# Side-chain replacements in a minibinder against PqqD

The site on PqqD, the bacterial peptide chaperone of pyrroloquinoline quinone biosynthesis, posed a problem of mixed chemistry. Its strands and loops placed aliphatic side chains beside charged residues and exposed backbone, so a binder had to cover nonpolar surface without stranding polar groups.

Target sequence: MNKGVIMGSLINLGKKYSLSPNLVVREIEGEVIIIPLTSGVGDMEEALFTLNPTGLAIWQRLDGKKSVREIIQELVNEYDASREEIEEDVVGLLEELYQRKLIVEEEG

Starting minibinder, 88 residues: SPPTWVDLLELVRDFMREFRKRPGATFEAFKIELREFIEENIPPSLKEVFAVLYDLLEILPGDGAIEYIQVVHEQILEKMKRKEAAAQ

Predicted structure:
């Protein structure tokens, strides 16, 4: 991810994403904690990923049936924030989740 | 009154650190003793915080699992300390 700005193109607004099967997901004190079991034990830089409330709202919509564009639209209808802000949050989160292998791109 | 999440996370962190100091500390012994420690020392209503550890104990293979669990636990503890500090 830190190699270049064009990595933002890894997330296509027309594509659909679903949750990876090898995750431990638990809620602790209003924070949702996600641990990828495929990260390998030797990579200790960030062993877990957490979601704030906005991130949880996005995460809950990753059902493999909604495109990123559709997820953005649902959130625009639900939250009092600009579409641009929501799009930045959605794409940014999905890029990070994808890089960490927490989500997978659906075929078709 | 209920204990703070930070207090409980530190208690379990300290148990894991002491466990790691023992000669012949195996992951199989770790699984048993960590579960027993949580059962004996953490109120039932608060055990959900440690559900992550239980999942990891069941899923992880033996090599390096204790260290990985410690790292995960330390990151959770750091997160909760940050929340507590922000609430002041």
């Amino acid at each position: 991810m830190n190699k270049g700005v064009i990595m933002g193109s890894l997330i296509n607004l027309g594509k659909k994403y679903s949750l990876s099967p090898n995750l431990v997901v638990r809620e602790i004190e209003g924070e949702v904690i996600i641990i990828p079991l495929t990260s390998g034990v030797g990579d200790m830089e960030e062993a877990l990923f957490t979601l704030n409330p906005t991130g949880l709202a996005i995460w809950q919509r990753l059902d493999g049936k909604k495109s990123v564009r559709e997820i953005i639209q649902e959130l625009v209808n639900e939250y009092d924030a600009s579409r641009e802000e929501i799009e930045e949050d959605v794409v940014g989160l999905l890029e990070e989740l994808y890089q960490r292998k927490l989500i997978v791109e659906e075929e078709g | 009154s209920p204990p703070t999440w930070v207090d409980l996370l530190e208690l379990v962190r300290d148990f894991m650190r002491e466990f790691r100091k023992r000669p012949g500390a195996t992951f199989e012994a770790f699984k048993i003793e960590l579960r027993e420690f949580i059962e004996e020392n953490i109120p039932p209503s608060l055990k959900e915080v440690f559900a992550v550890l239980y999942d990891l104990l069941e899923i992880l293979p033996g090599d390096g699992a204790i260290e990985y669990i410690q790292v995960v636990h330390e990151q959770i503890l750091e997160k909760m300390k940050r929340k507590e500090a922000a609430a002041q």

All structures and outcomes here were predicted by a structural model and have not been verified by measurement. Each mutant was compared with its parent, the best design up to that point.

## 1. L56K and M80N

Binder Leu56 in helix 3 grazed target Val24 and Leu37, while Met80 in helix 4 rested on target Ile28 and Glu29. Predicted binding was reduced, and the parent was kept. The mutant could not be placed with confidence. Either polar replacement may have disturbed nonpolar packing.

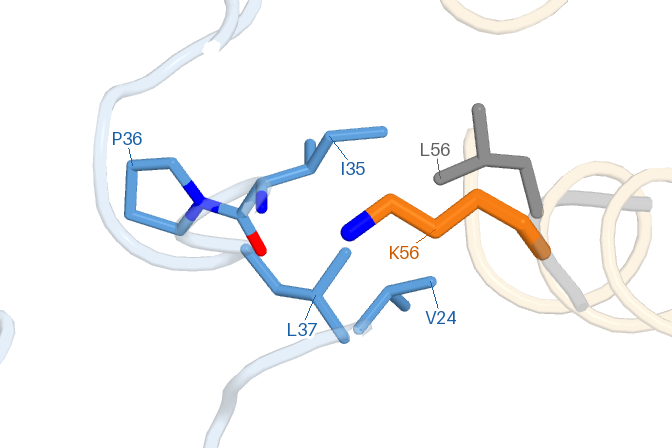
L56K laid onto the parent's pose near target Val24, Ile35 and Leu37, with the old side chain gray, the new one orange and target residues blue. Dashes in these pictures mark polar contacts in a single prediction; some don't hold up in repeat predictions, and the text doesn't count them.

## 2. L60W and K79T

Leu60, in a binder loop, brushed target Leu37, and Lys79 in helix 4 lay against target Glu31 and Thr50. The pair was predicted to be neutral and was not adopted. Trp60 packed against Leu37, Thr79 kept only Glu31, and binder Tyr68 lost target Val41. Gains and losses may have canceled.

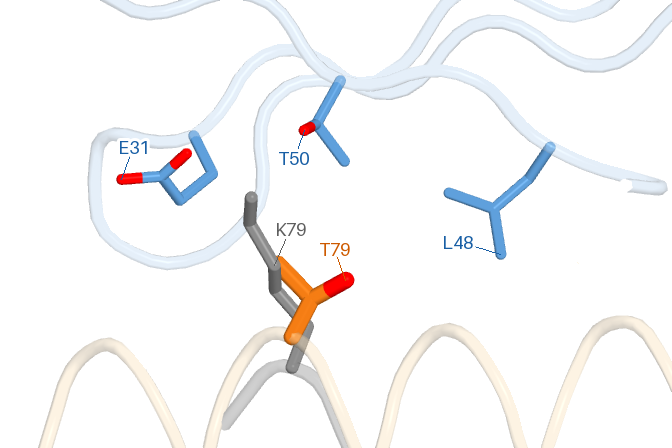
K79T beside target Glu31, Leu48 and Thr50.

## 3. K79L

Binder Lys79, against target Glu31 and Thr50, was now replaced alone. Predicted binding improved, making this mutant the parent. Leu79 kept Glu31 and exchanged Thr50 for target Ile33. Leucine probably suited this nonpolar strand residue and avoided the cost of partly burying a charge.

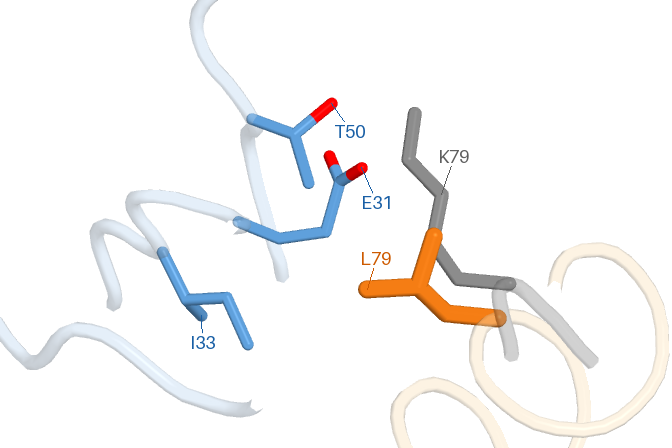
K79L with target Glu31, Ile33 and Thr50.

## 4. Q75M

Gln75 in helix 4 hydrogen-bonded to the backbone of target Met44, Glu45, Ala47 and Leu48, and packed along Glu46 to Leu48. Methionine was predicted to be deleterious and was dropped. It touched Met44, Ala47 and Leu48 but made none of those bonds, suggesting that similar length could not substitute for an amide that both donates and accepts hydrogen bonds.

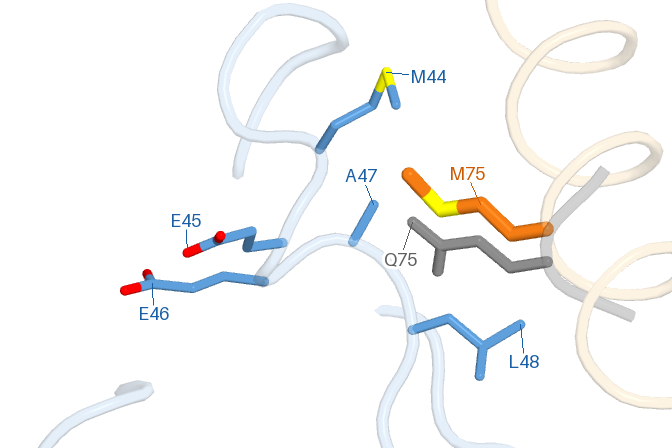
Q75M along target Met44 to Leu48.

## 5. V52I and L79W

Val52 in helix 3 contacted target Arg26 and Ile35, and binder Leu79 contacted target Glu31 and Ile33. With both enlarged, predicted binding was essentially unchanged, so the parent stayed. Ile52 added target Val24, Ile28 and Ile33, while Trp79 added target Ile28, Thr50 and a hydrogen bond to Glu31. Binder Trp5 and Lys83 lost packing on target Glu29 and Glu31, respectively, perhaps offsetting the wider coverage.

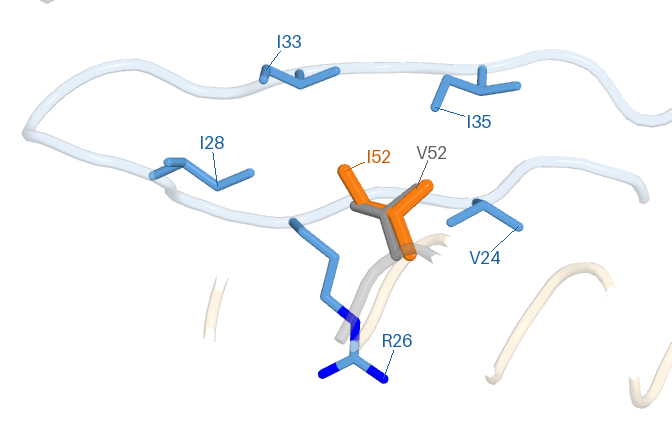
V52I among target Val24, Arg26, Ile28, Ile33 and Ile35.

## 6. A51T and L79A

Ala51 in helix 3 sat against target Arg26, and binder Leu79 against target Glu31 and Ile33. Predicted binding was greatly reduced, and neither replacement was kept. Neither new residue held a steady target contact. Alanine was probably too short to reach the strand, although the lost Arg26 contact could also have mattered.

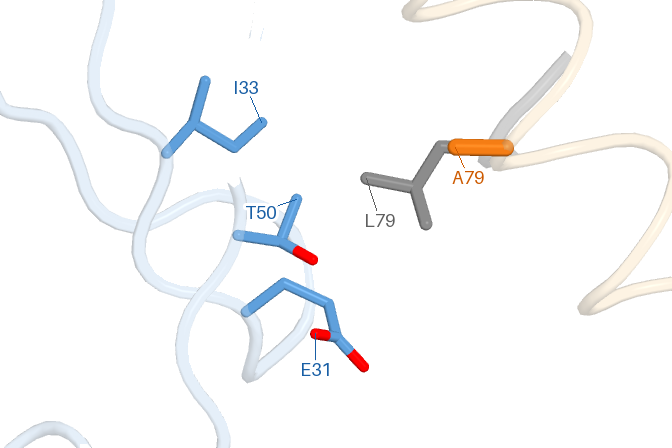
L79A facing target Glu31, Ile33 and Thr50.

## 7. V71L and L79N

Both positions lay in helix 4, where Val71 met target Met44 and Leu79 met target Glu31 and Ile33. The combination was predicted to be deleterious, leaving the parent in place. Leu71 touched target Ala47 instead. Asn79 hydrogen-bonded to Glu31 but lacked the Ile33 contact, and binder Lys83 lost its salt bridge to Glu31. The new bond apparently did not repay these losses.

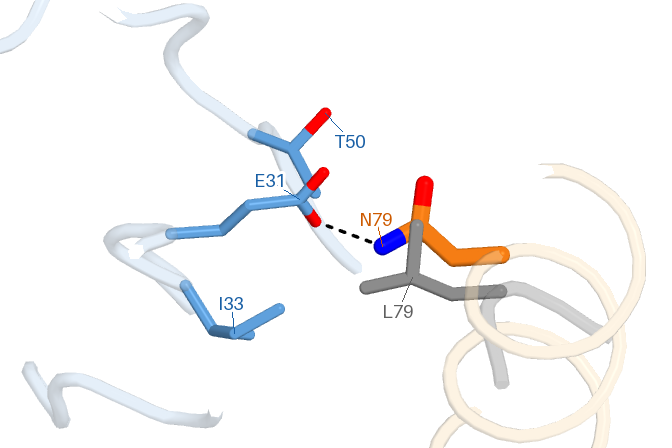
L79N near target Glu31, Ile33 and Thr50.

## 8. A51Y, L79K and M80R

In the parent, Ala51 touched target Arg26, Leu79 touched target Glu31 and Ile33, and Met80 touched target Glu29. Replacing all three sharply reduced predicted binding, and the mutant was set aside. No reliable complex emerged, so contacts could not explain the loss. Adding positive charges near the target's glutamates was evidently not sufficient in this combination.

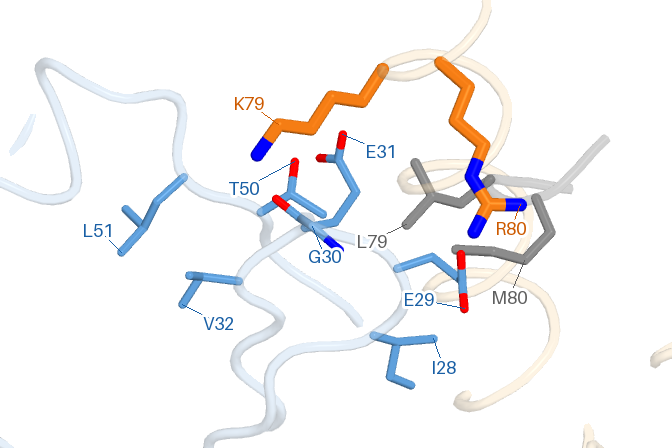
L79K and M80R laid onto the parent's pose near target Ile28, Glu29, Glu31 and Thr50.

## 9. M80D

Binder Met80, which leaned on target Glu29, became aspartate. This single replacement was predicted to be strongly deleterious and was discarded. The binding geometry was uncertain, but a short carboxylate would plausibly both forfeit methionine's packing and repel Glu29.

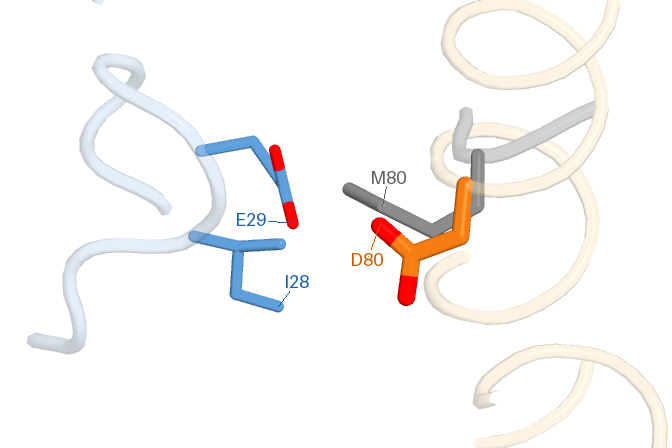
M80D beside target Ile28 and Glu29.

## 10. Y68V

Tyr68 in helix 4 nestled among target Ile35, Val41, Met44 and Ala47 and hydrogen-bonded to the Pro36 backbone. Valine reduced predicted binding, so the parent was retained. Val68 reached only Val41 and Met44, and binder Gln75 lost its bond to the Ala47 backbone. The smaller side chain probably left the space between strand and loop underfilled.

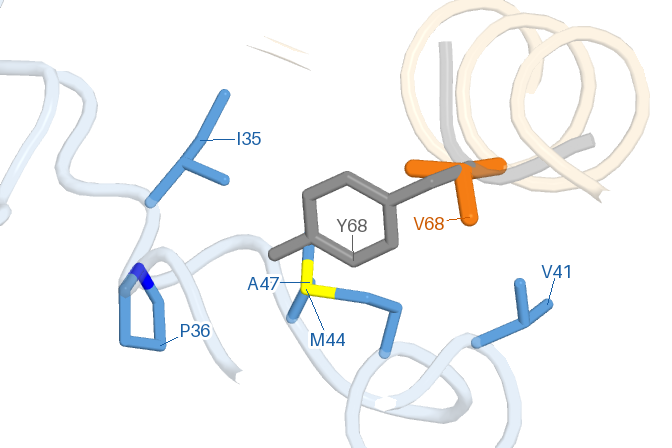
Y68V among target Ile35, Pro36, Val41, Met44 and Ala47.

## 11. I76L and K83N

In helix 4, Ile76 spanned target Ile28 and Leu48. Binder Lys83 lay against target Glu29 and Glu31, hydrogen-bonding to the backbone of the first and forming a salt bridge with the second. The pair was predicted to be deleterious and was not carried forward. Leu76 kept only Leu48, and Asn83 scarcely reached Glu31. Altered branching, the lost lysine interactions or both could have been responsible.

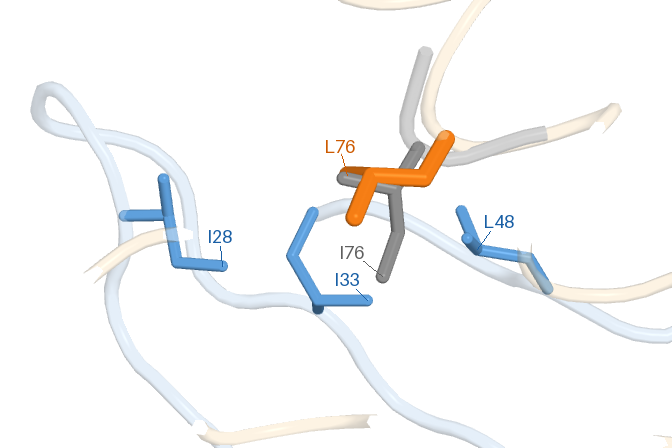
I76L with target Ile28, Ile33 and Leu48.

## 12. V49N and Y68F

Val49 in helix 3 touched target Ile28, while binder Tyr68 combined ring packing with its bond to the target Pro36 backbone. Together the replacements were predicted to be beneficial, and the mutant became the parent. Asn49 kept Ile28 and added packing and a hydrogen bond with target Glu29. Phe68 lost the Pro36 bond but retained target Ile35, Val41, Met44 and Ala47. Set beside Y68V, this suggested that the ring mattered more than the hydroxyl, though neither replacement was tested alone.

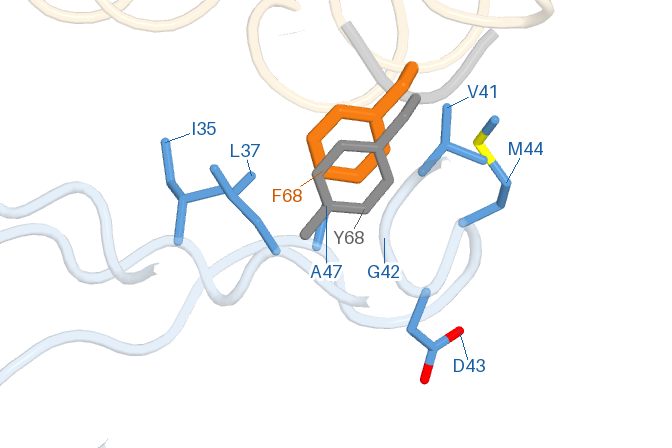
Y68F surrounded by target Ile35, Val41, Met44 and Ala47.

## 13. W5L

Trp5 in helix 1 rested on target Glu29. Leucine left predicted binding about the same, and the parent stood. Leu5 still touched Glu29, so a large ring seemed dispensable here. Binder Asn49 lost its hydrogen bond to Glu29 while Lys83 gained packing there, which cautioned against crediting the preceding improvement to that bond alone.

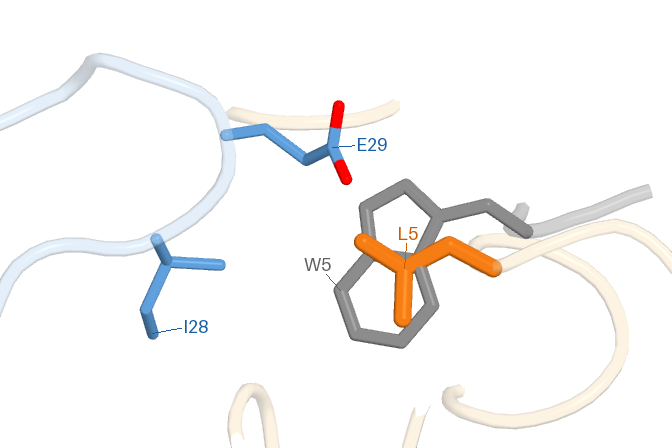
W5L next to target Ile28 and Glu29.

## 14. W5Y, I59K and F68Y

Binder Trp5 contacted target Glu29, Ile59 in helix 3 contacted target Leu37, and binder Phe68 sat among target Ile35, Val41, Met44 and Ala47. Predicted binding was improved, and all three replacements passed into the new parent. Tyr5 reached target Ile28 as well as Glu29, and Lys59 kept Leu37. Tyr68 restored the bond to the target Pro36 backbone and traded Val41 for Gly40, while binder Leu60 settled onto Leu37. The restored bond and added packing may both have helped, but their effects could not be separated.

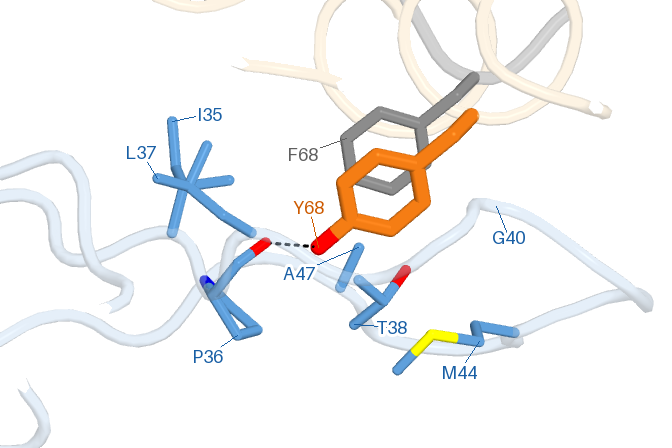
F68Y with target Ile35, Pro36, Gly40, Met44 and Ala47.

## 15. L60Y

Binder loop residue Leu60 now lay against target Leu37. Tyrosine was predicted to be neutral and was not adopted. Like tryptophan earlier, it packed only against Leu37, suggesting that extra bulk found little else to cover.

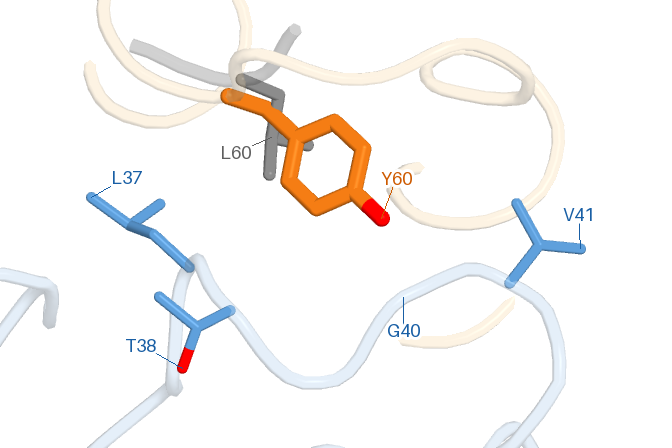
L60Y near target Leu37, Thr38, Gly40 and Val41.

## 16. Y5K and E67Y

Binder Tyr5 covered target Ile28 and Glu29, whereas Glu67 in helix 4 had no consistent target contact. Predicted binding was reduced, and the parent was kept. Lys5 formed a salt bridge with Glu29 and Tyr67 reached target Met44. However, Lys5 and binder Asn49 both lacked the Ile28 contact, and Asn49 lost its bond to Glu29. These losses may have outweighed the gains, even though binder Ile76 regained Ile28.

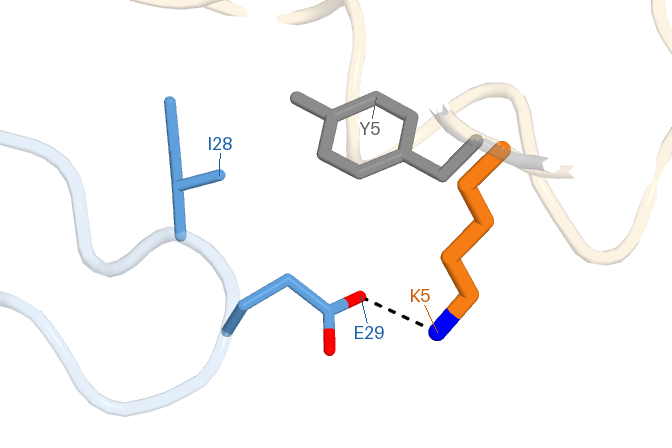
Y5K facing target Ile28 and Glu29.

## The best design and what the target favors

Mutant 14 ranked best, with predicted binding greatly improved over the start and a confidently modeled interface. It carried W5Y, V49N, I59K and K79L, with position 68 back at tyrosine.

Final sequence: SPPTYVDLLELVRDFMREFRKRPGATFEAFKIELREFIEENIPPSLKENFAVLYDLLEKLPGDGAIEYIQVVHEQILELMKRKEAAAQ

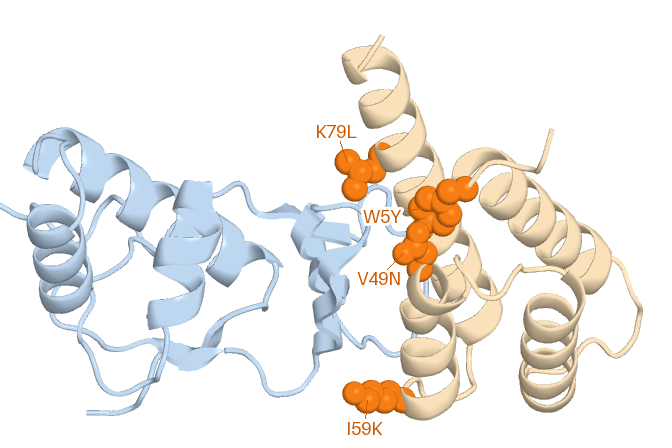
The final complex, with the target pale blue, the binder pale orange and side chains differing from the start as orange spheres.

The predictions favored an interface carried by helix 4. Position 68 suited an aromatic ring between target Ile35 and Met44, and position 75 a glutamine bonded to the target backbone. Position 79 preferred a sizable nonpolar residue such as leucine near target Ile33, and position 80 a methionine over target Ile28 and Glu29. Binder Ile76 and Lys83, tested only together, also appeared worth keeping.

Around this core, binder Tyr5 and Asn49 covered target Ile28 and Glu29, while binder Glu48 and Asp55, never varied, formed salt bridges with target Arg26. Extra bulk at positions 52 and 60 brought no evident benefit.

The predictions argued against shrinking position 68, removing the amide at 75 or placing an acid at 80, and, less directly, against small or polar residues at 79. Added hydrogen bonds or salt bridges to the target's glutamates were not favored in mutants that also gave up nonpolar contact with the neighboring isoleucines.